Substitutions in an antibody against a HigB toxin

The target is a bacterial toxin of the HigB family, from a type II toxin-antitoxin system.

Its sequence, possibly a single domain of the protein, is: MRVIAKKILRDFWESHADCEQQLKAWFQEANKAEWKNPNEIKQEYPSASILNGNRIVFNIKGNNYRLIVKINYDYQMIWIRFIGTHSEYDKINATEI

The binder is an antibody Fv that starts as: VH: QVQLVQSGAEVKKPGSSVKVSCKASGGSIDYLLLSWVRQAPGQGLEWMGWIFIYDDVTNYAQKFQGRVIITADESSNTAYMELNSLKSEDTAVYYCAKDAGDDYPYPDDDDGGGLDIWGQGTMVTVSS VL: DIVLTQTPLSLPVSLGDQASISCRSSQSLLTSEGITSLHWYLQKPGQSPKLLIYKVSNRDSGVPDRFSGSGSGTDFTLKISRVEAEDLGVYFCSQMWKGFMITFGAGTKLELK

Co-folded model of the target and the binder:
């Protein structure tokens, strides 16, 4: 699937080096994947949370980081909406971001 | 507040290429979702592709895939559309236009409000 | 590919008339979030297109309230309650399906009888 914007992930791991390998792995998997529905994502990422509005919350490096995406399954596009620490995630509304 | 100013008219021969520029003023192009649209004389509007300049991500209409290259230069605040292997049917006015979205740098499919700012157009004539 | 079909292609009017322009989509434009990215543009002679109506029914800034948009799913309408000379030109509908692909209708020329 096409991921927008990779630069957001790069900027984040340049300031949070401990998640770099897992974010790069997530990006490589998402970029090659052809997910048709949220259940296919849950099979590969069992800890992911499915939200309203075609949003998925991924856990990166255990519970340390949250990645929120919005997915267009018809056009095979992923929009990165948020990447941050668990405490930063607690301060936002994941369905509205 | 953003304004888009395009390069001047061009006359080209079949088989050559054209590169049209679109310079932004009154704001940075870094956060724009920018489309290129053409209009042949007396005809309707035809979308060619867009670029999300922040991430350098492009999307092209299938008709132009392999012939069109859309790029941007952040340092000059300018976007470019290059069309290769020109034919007489490529004679048209070429427009750049920005999407009205306001959720930059985090665009999505729900934030767009249509193409709200258009360049003045660039006439490209392809003749032998 | 989503095809937009506009009718009529030419609409002769007198000033002060009501005008109605139709745009029909080959597929439903309704998203699961209830958003429909169908837009209307006016192109006056010798000018670039100008956004009039976005997301079916919202007027862009500075657009007079005599312009109104309506519709859902596959069928959309632009209405002008009282045509003025400044309203003459070619009207295009467009769609942007989920921020991915843009298509335009063929245009409707609003012209004096």
């Amino acid at each position: 699937m096409r991921v927008i914007a990779k630069k957001i992930l790069r900027d984040f791991w340049e300031s949070h080096a401990d998640c770099e390998q897992q974010l790069k792995a997530w990006f490589q998997e998402a970029n090659k994947a052809e997910w048709k529905n949220p259940n296919e994502i849950k099979q590969e990422y069992p800890s992911a949370s499915i939200l309203n509005g075609n949003r998925i919350v991924f856990n990166i490096k255990g519970n340390n980081y949250r990645l929120i995406v919005k997915i267009n399954y018809d056009y095979q596009m992923i929009w990165i909406r948020f990447i941050g620490t668990h405490s930063e995630y607690d301060k936002i509304n994941a369905t509205e971001i | 507040q953003v304004q888009l100013v395009q390069s001047g008219a061009e006359v080209k021969k079949p088989g050559s290429s054209v590169k049209v520029s679109c310079k932004a003023s009154g704001g940075s192009i870094d956060y724009l979702l920018l489309s290129w649209v053409r209009q042949a004389p007396g005809q309707g509007l035809e979308w060619m592709g867009w670029i999300f300049i922040y991430d350098d991500v492009t999307n092209y209409a299938q008709k132009f895939q392999g012939r069109v290259i859309i790029t941007a230069d952040e340092s000059s605040n300018t976007a470019y559309m290059e069309l290769n292997s020109l034919k007489s049917e490529d004679t048209a006015v070429y427009y750049c236009a920005k999407d009205a979205g306001d959720d930059y740098p985090y665009p999505d499919d729900d934030d767009g409000g249509g193409l709200d700012i258009w360049g003045q157009g660039t006439m490209v004539t392809v003749s032998s | 590919d989503i095809v937009l079909t506009q009718t009529p292609l030419s609409l002769p009017v007198s000033l002060g008339d009501q005008a109605s322009i139709s745009c029909r989509s080959s597929q439903s434009l309704l998203t699961s979030e209830g958003i429909t990215s169908l837009h209307w543009y006016l192109q006056k002679p010798g000018q670039s297109p100008k956004l009039l109506i976005y997301k079916v029914s919202n007027r862009d800034s500075g657009v007079p309230d005599r312009f109104s948009g309506s519709g859902s799913g596959t069928d959309f309408t632009l209405k002008i309650s009282r045509v003025e000379a400044e309203d003459l030109g070619v009207y295009f509908c467009s769609q942007m399906w989920k921020g991915f692909m843009i298509t335009f209708g063929a245009g409707t020329k609003l012209e004096l009888k």

The site of interest spans strands from both ends of the target's sequence, an early helix and nearby loops. Binder residues are always marked heavy or light and are numbered sequentially along each chain; all others belong to the target. Every structure and binding effect here is computed, and none is measured. Each mutant is made from the incumbent, the best design so far, and compared with it. The first incumbent is the starting design, which the model cannot place reliably on the toxin.

1. Heavy Trp50→Phe shrinks an aromatic side chain in CDR-H2, with no known contacts so far. Which way does predicted affinity move? Downward. The mutant cannot be placed reliably either, so no contact explains the drop.

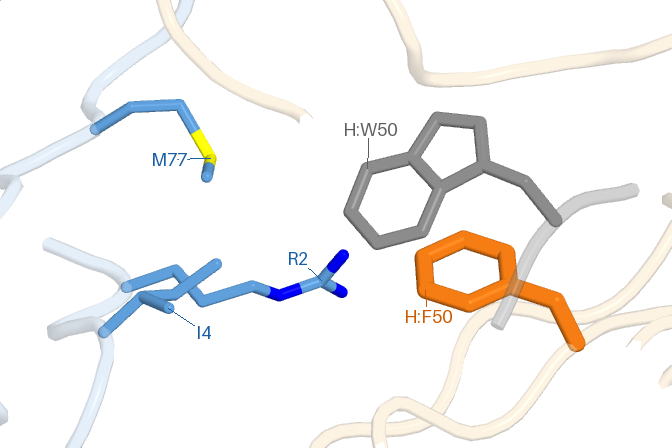
Heavy Trp50→Phe with target Arg2, Ile4 and Met77, the old side chain in gray, the new in orange and the target's residues in blue. In every panel, a dashed line is a polar contact in that particular model; a bond that most other predictions lack is treated as absent in the text.

2. Heavy Pro105→Leu/light Phe100→Leu puts leucine into both CDR-H3 and CDR-L3, again where no contacts can be assigned. Does this reduce predicted affinity? Yes, it seems to. The binding geometry stays uncertain, and the effects of the two substitutions cannot be separated.

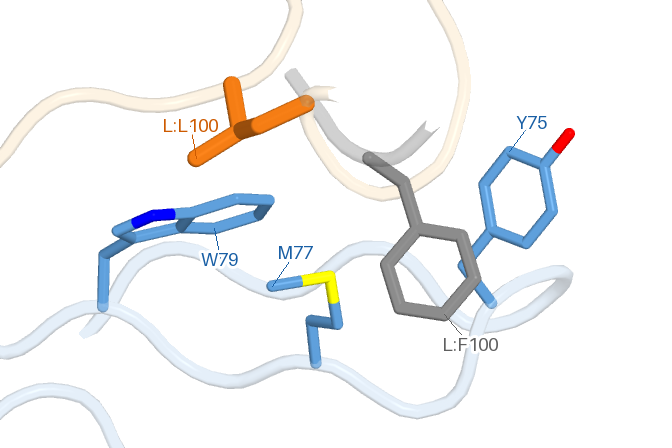
Light Phe100→Leu with target Tyr75, Met77 and Trp79.

3. Heavy Tyr54→Phe removes the hydroxyl from a CDR-H2 ring whose partners are unknown. Is this mutant predicted to bind more tightly than the incumbent? No, less tightly. The hydroxyl may be useful, but without a dependable complex its role is unclear.

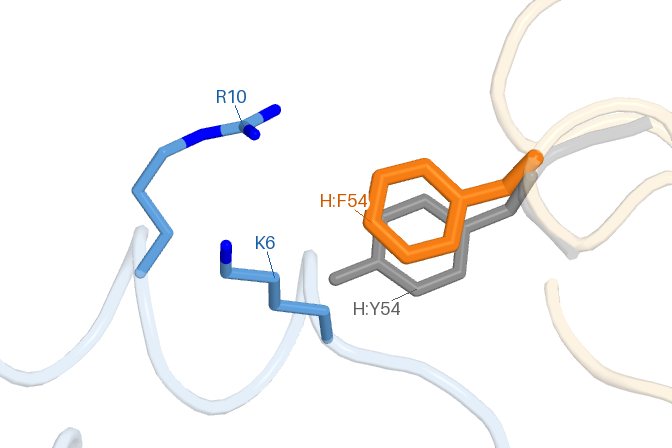
Heavy Tyr54→Phe with target Lys6 and Arg10.

4. Heavy Pro105→Leu/light Lys98→Arg pairs the CDR-H3 leucine with a different positive side chain in CDR-L3; neither old residue has an assignable contact. If the incumbent acquires both, which way does modelled binding move? Upward, most likely, and both are carried forward. A credible complex now appears. Light Arg98 forms a salt bridge with target Glu34 and rests against Gln76, while heavy Leu105 grazes Ala5, Ile8 and Trp79. Arginine's long reach and broad charged tip may suit the glutamate, and leucine may suit its nonpolar neighbors. Neither can take sole credit, since heavy Leu105 has also appeared in a losing pair and light Arg98 is not tested alone.

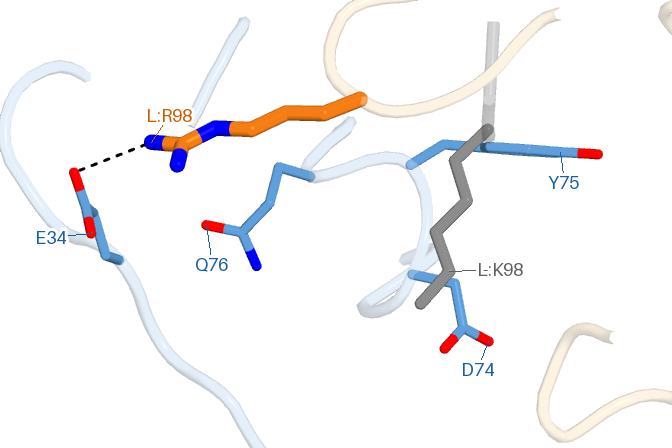
Light Lys98→Arg with target Glu34, Asp74, Tyr75 and Gln76.

5. Light Met96→Leu replaces a CDR-L3 residue that only brushes target Tyr75. Is the binder predicted to attach better afterward? Yes, much better, and this mutant becomes the incumbent. Light Leu96 sits snugly against Tyr75, probably because a branched, less flexible side chain offers the ring a firmer nonpolar surface. The heavy chain adjusts too: heavy Asn59 settles against target Arg2, heavy Tyr104 against Trp79 and heavy Asp110 against Asn72. Meanwhile heavy Tyr104 gives up a backbone hydrogen bond to Trp79, and heavy Asp109 a salt bridge to Lys70. Closer packing appears to outweigh these polar losses.

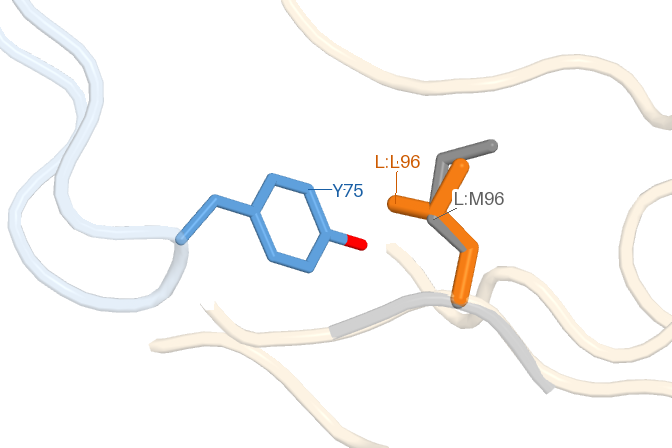
Light Met96→Leu with target Tyr75.

6. Heavy Phe52→Ile/heavy Tyr106→Leu exchanges two rings for aliphatic side chains. The first, in CDR-H2, lies against target Ile4, and the second, in CDR-H3, against Ile8 and Arg81. Where does predicted affinity go? Sharply downward. The model no longer finds a reliable placement. Smaller, branched side chains probably cannot cover what the flat rings did, although the share of each is unknown.

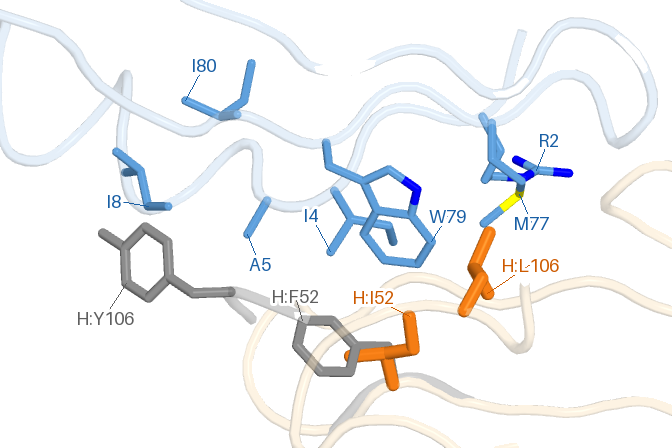
Heavy Phe52→Ile/heavy Tyr106→Leu with target residues including Ile4, Ile8 and Trp79.

7. Heavy Pro107→Ala alters a CDR-H3 residue that leans on target Trp79 and hydrogen-bonds to Arg81 through its backbone. Does it reduce predicted affinity? Yes, affinity seems to decrease. Alanine keeps both interactions, but packing is lost between heavy Tyr104 and Trp79, heavy Tyr106 and Ile8, and heavy Asn59 and Arg2. Proline restricts the backbone, so it probably holds the loop in a shape that positions its neighbors.

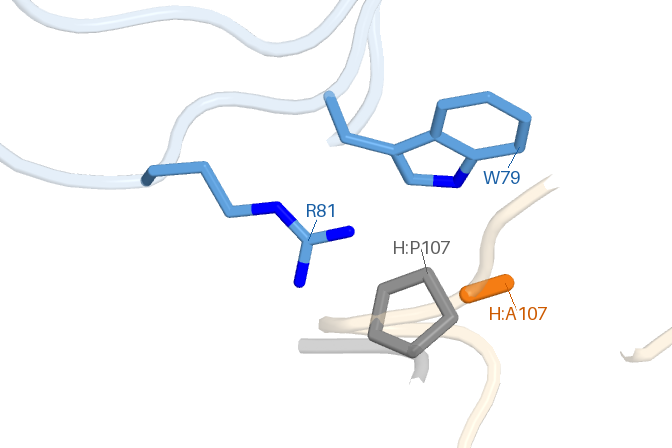
Heavy Pro107→Ala with target Trp79 and Arg81.

8. Heavy Tyr106→Leu/heavy Pro107→Ala changes adjacent residues that together cover target Ile8, Trp79 and Arg81. Is this mutant expected to bind more tightly than the incumbent? No, far less tightly. Heavy Ala107 again keeps the proline's contacts, but heavy Leu106 trades the ring's packing for a backbone hydrogen bond to Arg81. Heavy Val57 leaves Ile4 and heavy Asn59 leaves Arg2, and new contacts from heavy Asp108 to Lys70 and heavy Asp109 to Asn72 do not compensate. The drop exceeds that for the alanine alone, suggesting that the tyrosine matters in its own right.

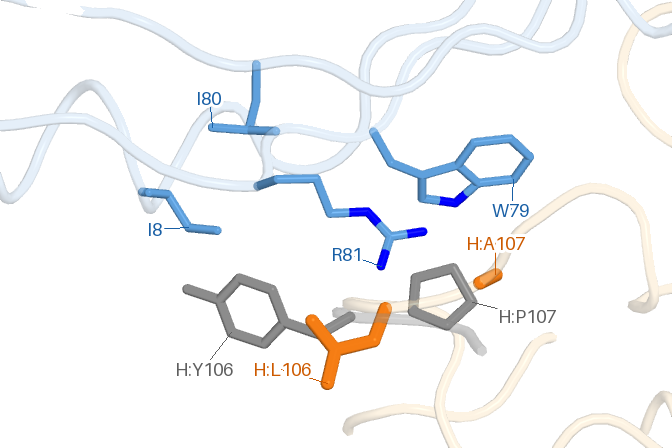
Heavy Tyr106→Leu/heavy Pro107→Ala with target Ile8, Trp79, Ile80 and Arg81.

9. Heavy Asp110→Ser shortens and neutralizes a CDR-H3 residue that rests against target Asn72 and Trp79. Were the incumbent to take it up, how would computed binding move? Downward, most likely. The serine makes no lasting contact, and heavy Asp111 slips off Tyr75, heavy Tyr106 off Ile8 and heavy Asn59 off Arg2. Serine may be too small to fill the aspartate's place, though the lost charge could also matter.

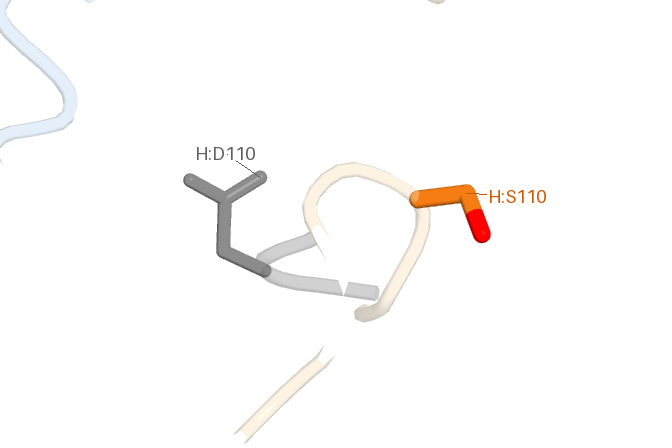
A close view of heavy Asp110→Ser, with no target residue near enough to draw.

10. Heavy Asp109→Gly/light Ser37→Asn changes a CDR-H3 residue with no persistent contact and a CDR-L1 residue that hydrogen-bonds to target Tyr75. Does the modelled binder attach better than before? No, much less well. It no longer has a trustworthy position on the toxin. Asparagine may crowd Tyr75, or glycine may slacken CDR-H3; the pair cannot distinguish these causes.

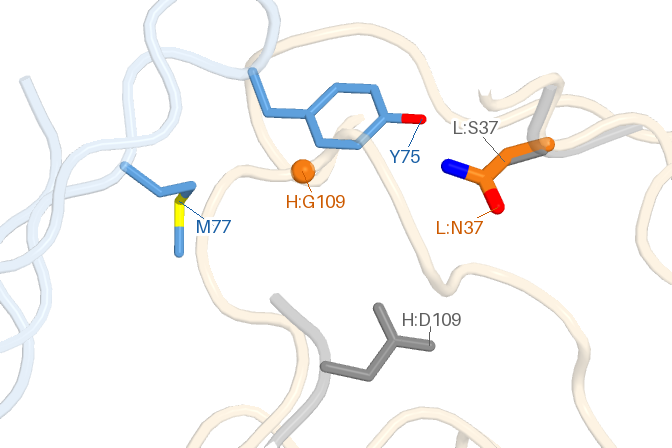
Heavy Asp109→Gly/light Ser37→Asn with target Tyr75 and Met77.

11. Heavy Pro107→Ala/heavy Leu115→Phe replaces the proline at target Trp79 and Arg81 and enlarges a residue at the base of CDR-H3 that has no regular target partner. Which direction does predicted affinity take? Steeply downward. Heavy Ala107 preserves the local contacts, and heavy Phe115 gains none. Polar links form from heavy Tyr106 to Arg81, heavy Asp108 to Lys70 and heavy Asp109 to Asn72, but packing is lost from heavy Val57 to Ile4, heavy Asn59 to Arg2 and heavy Tyr104 to Trp79. Since the alanine alone costs less, the phenylalanine probably adds harm, perhaps by disturbing the loop's footing.

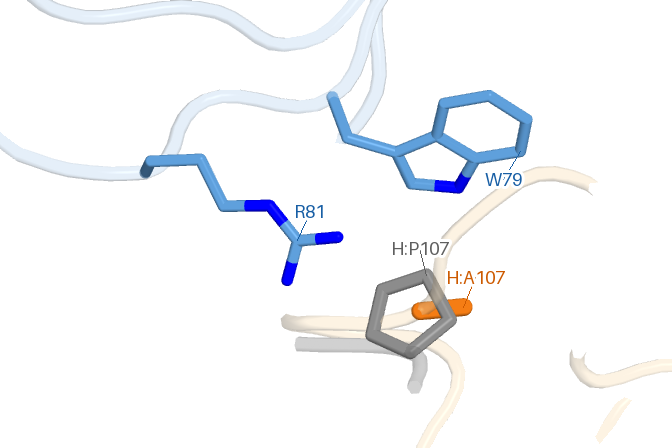
Heavy Pro107→Ala with target Trp79 and Arg81.

12. Heavy Tyr31→Arg/heavy Gly112→Leu alters positions in CDR-H1 and CDR-H3, neither in steady touch with the toxin. Does the pair lower predicted affinity? Yes, it appears to. Heavy Arg31 finds no partner, whereas heavy Leu112 reaches target Tyr75 and heavy Tyr104 regains its backbone hydrogen bond to Trp79. However, packing is lost from heavy Asn59 to Arg2, heavy Tyr106 to Ile8 and heavy Asp110 to Asn72. The added bulk may displace the loop, but the arginine could equally be responsible.

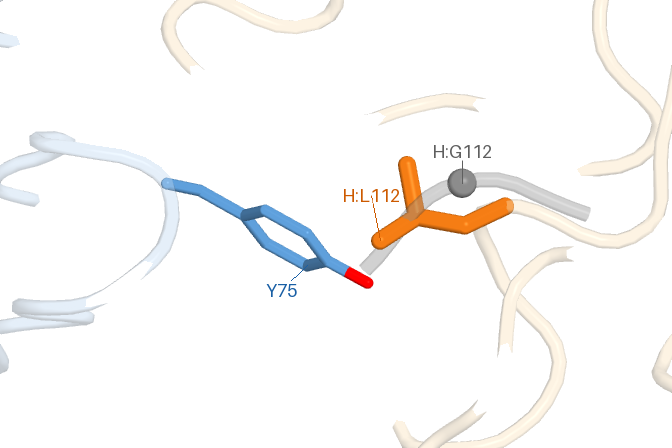
Heavy Gly112→Leu with target Tyr75.

13. Heavy Val57→Thr/heavy Asp109→Gly puts a hydroxyl on a CDR-H2 residue lying against target Arg2 and Ile4, and strips the side chain from an aspartate without a stable partner. Is the mutant predicted to bind more tightly than the incumbent? No, far less tightly. The complex becomes too uncertain to read. Both mutants with heavy Gly109 end this way, hinting that the aspartate supports the loop, but that substitution is never tested alone.

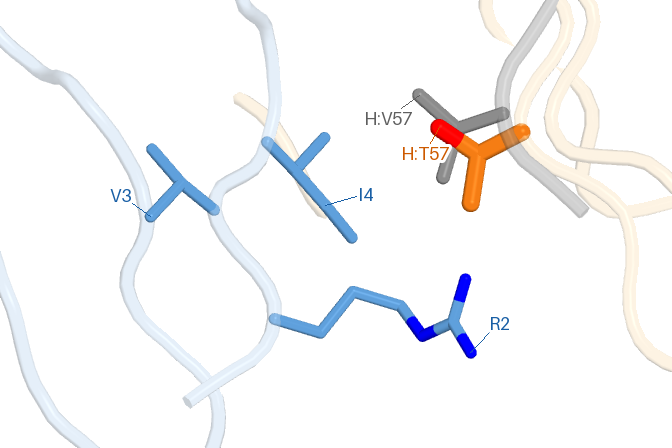
Heavy Val57→Thr with target Arg2, Val3 and Ile4.

14. Heavy Val57→Thr/heavy Asp110→Ser changes the valine at target Arg2 and Ile4 along with the aspartate at Asn72 and Trp79. If the incumbent acquires both, where does predicted binding go? Most likely a long way down. Heavy Thr57 keeps Ile4 but loses Arg2. Heavy Ser110 now hydrogen-bonds to Lys70, and heavy Asp108 forms a salt bridge with the same lysine. Yet light Arg98 loses its salt bridge with Glu34, heavy Tyr104 leaves Trp79 and heavy Asp111 leaves Tyr75. The loss exceeds that for the serine alone, suggesting that a polar threonine suits this patch less well than valine.

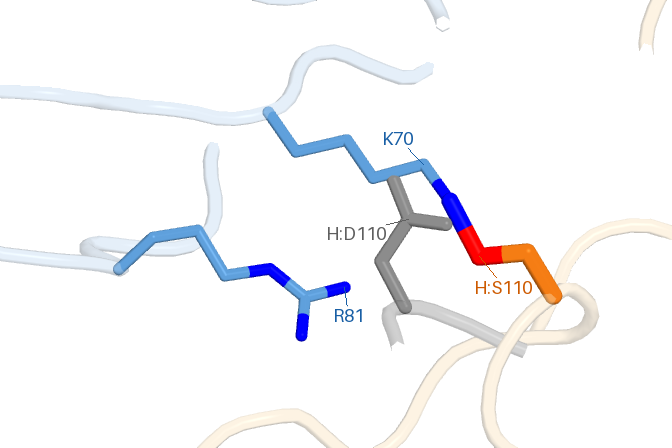
Heavy Asp110→Ser with target Lys70 and Arg81.

15. Heavy Gly101→Ala adds a methyl group to a CDR-H3 position with no consistent target contact. Is the binder expected to attach better afterward? No, less well. The alanine also makes no steady contact, but packing is lost from heavy Val57 to Ile4, heavy Asn59 to Arg2 and heavy Tyr104 to Trp79. Light Arg98 also comes close to the like charge of target Lys36. Glycine may permit a backbone shape that the loop needs.

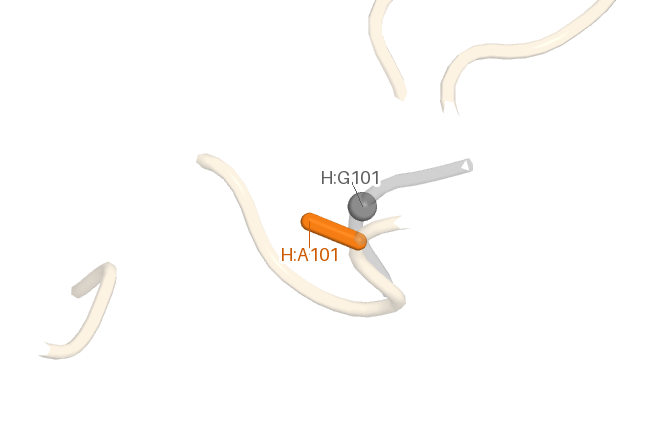
A close view of heavy Gly101→Ala, with no target residue within drawing range.

The best design overall is the fifth mutant, carrying heavy Pro105→Leu/light Met96→Leu/light Lys98→Arg. It is predicted to bind far better than the start, with moderate confidence in its interface.

Its sequence is: VH: QVQLVQSGAEVKKPGSSVKVSCKASGGSIDYLLLSWVRQAPGQGLEWMGWIFIYDDVTNYAQKFQGRVIITADESSNTAYMELNSLKSEDTAVYYCAKDAGDDYLYPDDDDGGGLDIWGQGTMVTVSS VL: DIVLTQTPLSLPVSLGDQASISCRSSQSLLTSEGITSLHWYLQKPGQSPKLLIYKVSNRDSGVPDRFSGSGSGTDFTLKISRVEAEDLGVYFCSQLWRGFMITFGAGTKLELK

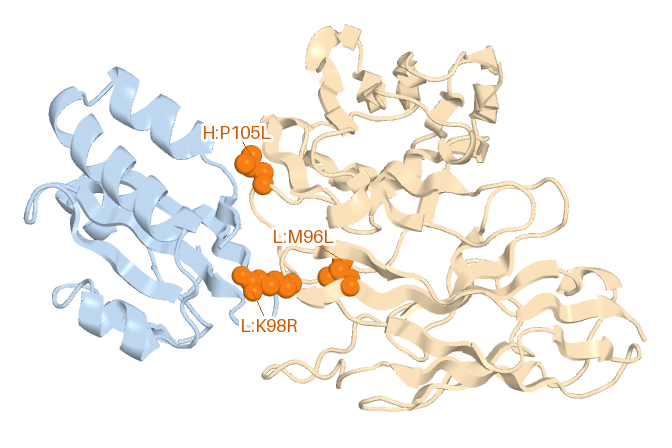
The whole final complex, with the target pale blue, the binder pale orange and the side chains that differ from the start as orange spheres.

The predictions favor a binder that covers three patches. At target Tyr75 and its neighbors, the clearest preference is for leucine over methionine at light 96. Light Trp97 and Phe100 add aromatic packing, light Ser37 and Gly99 add hydrogen bonds, and light Arg98 supplies a positive partner for Glu34. Across Ile8, Asn72, Trp79 and Arg81, the favored CDR-H3 has aromatic rings at heavy 104 and 106, a nonpolar leucine at heavy 105, a rigid proline at heavy 107 and aspartate at heavy 110. From Arg2 to Lys7, it is CDR-H2 that binds in the model, through heavy Trp50, Phe52, Tyr54 and a nonpolar Val57, with hydrogen bonds from heavy Asp55 and Asn59. Several of these roles rest on modelled contacts or paired substitutions alone.

The predictions argue against shrinking the interface rings, making heavy 57 polar, or reshaping CDR-H3, even at positions such as heavy 101, 109 and 115 that have no steady target contact. They also disfavor trading packing for polar links to Lys70: every mutant that gains such a link loses packing elsewhere and is predicted to bind much more weakly.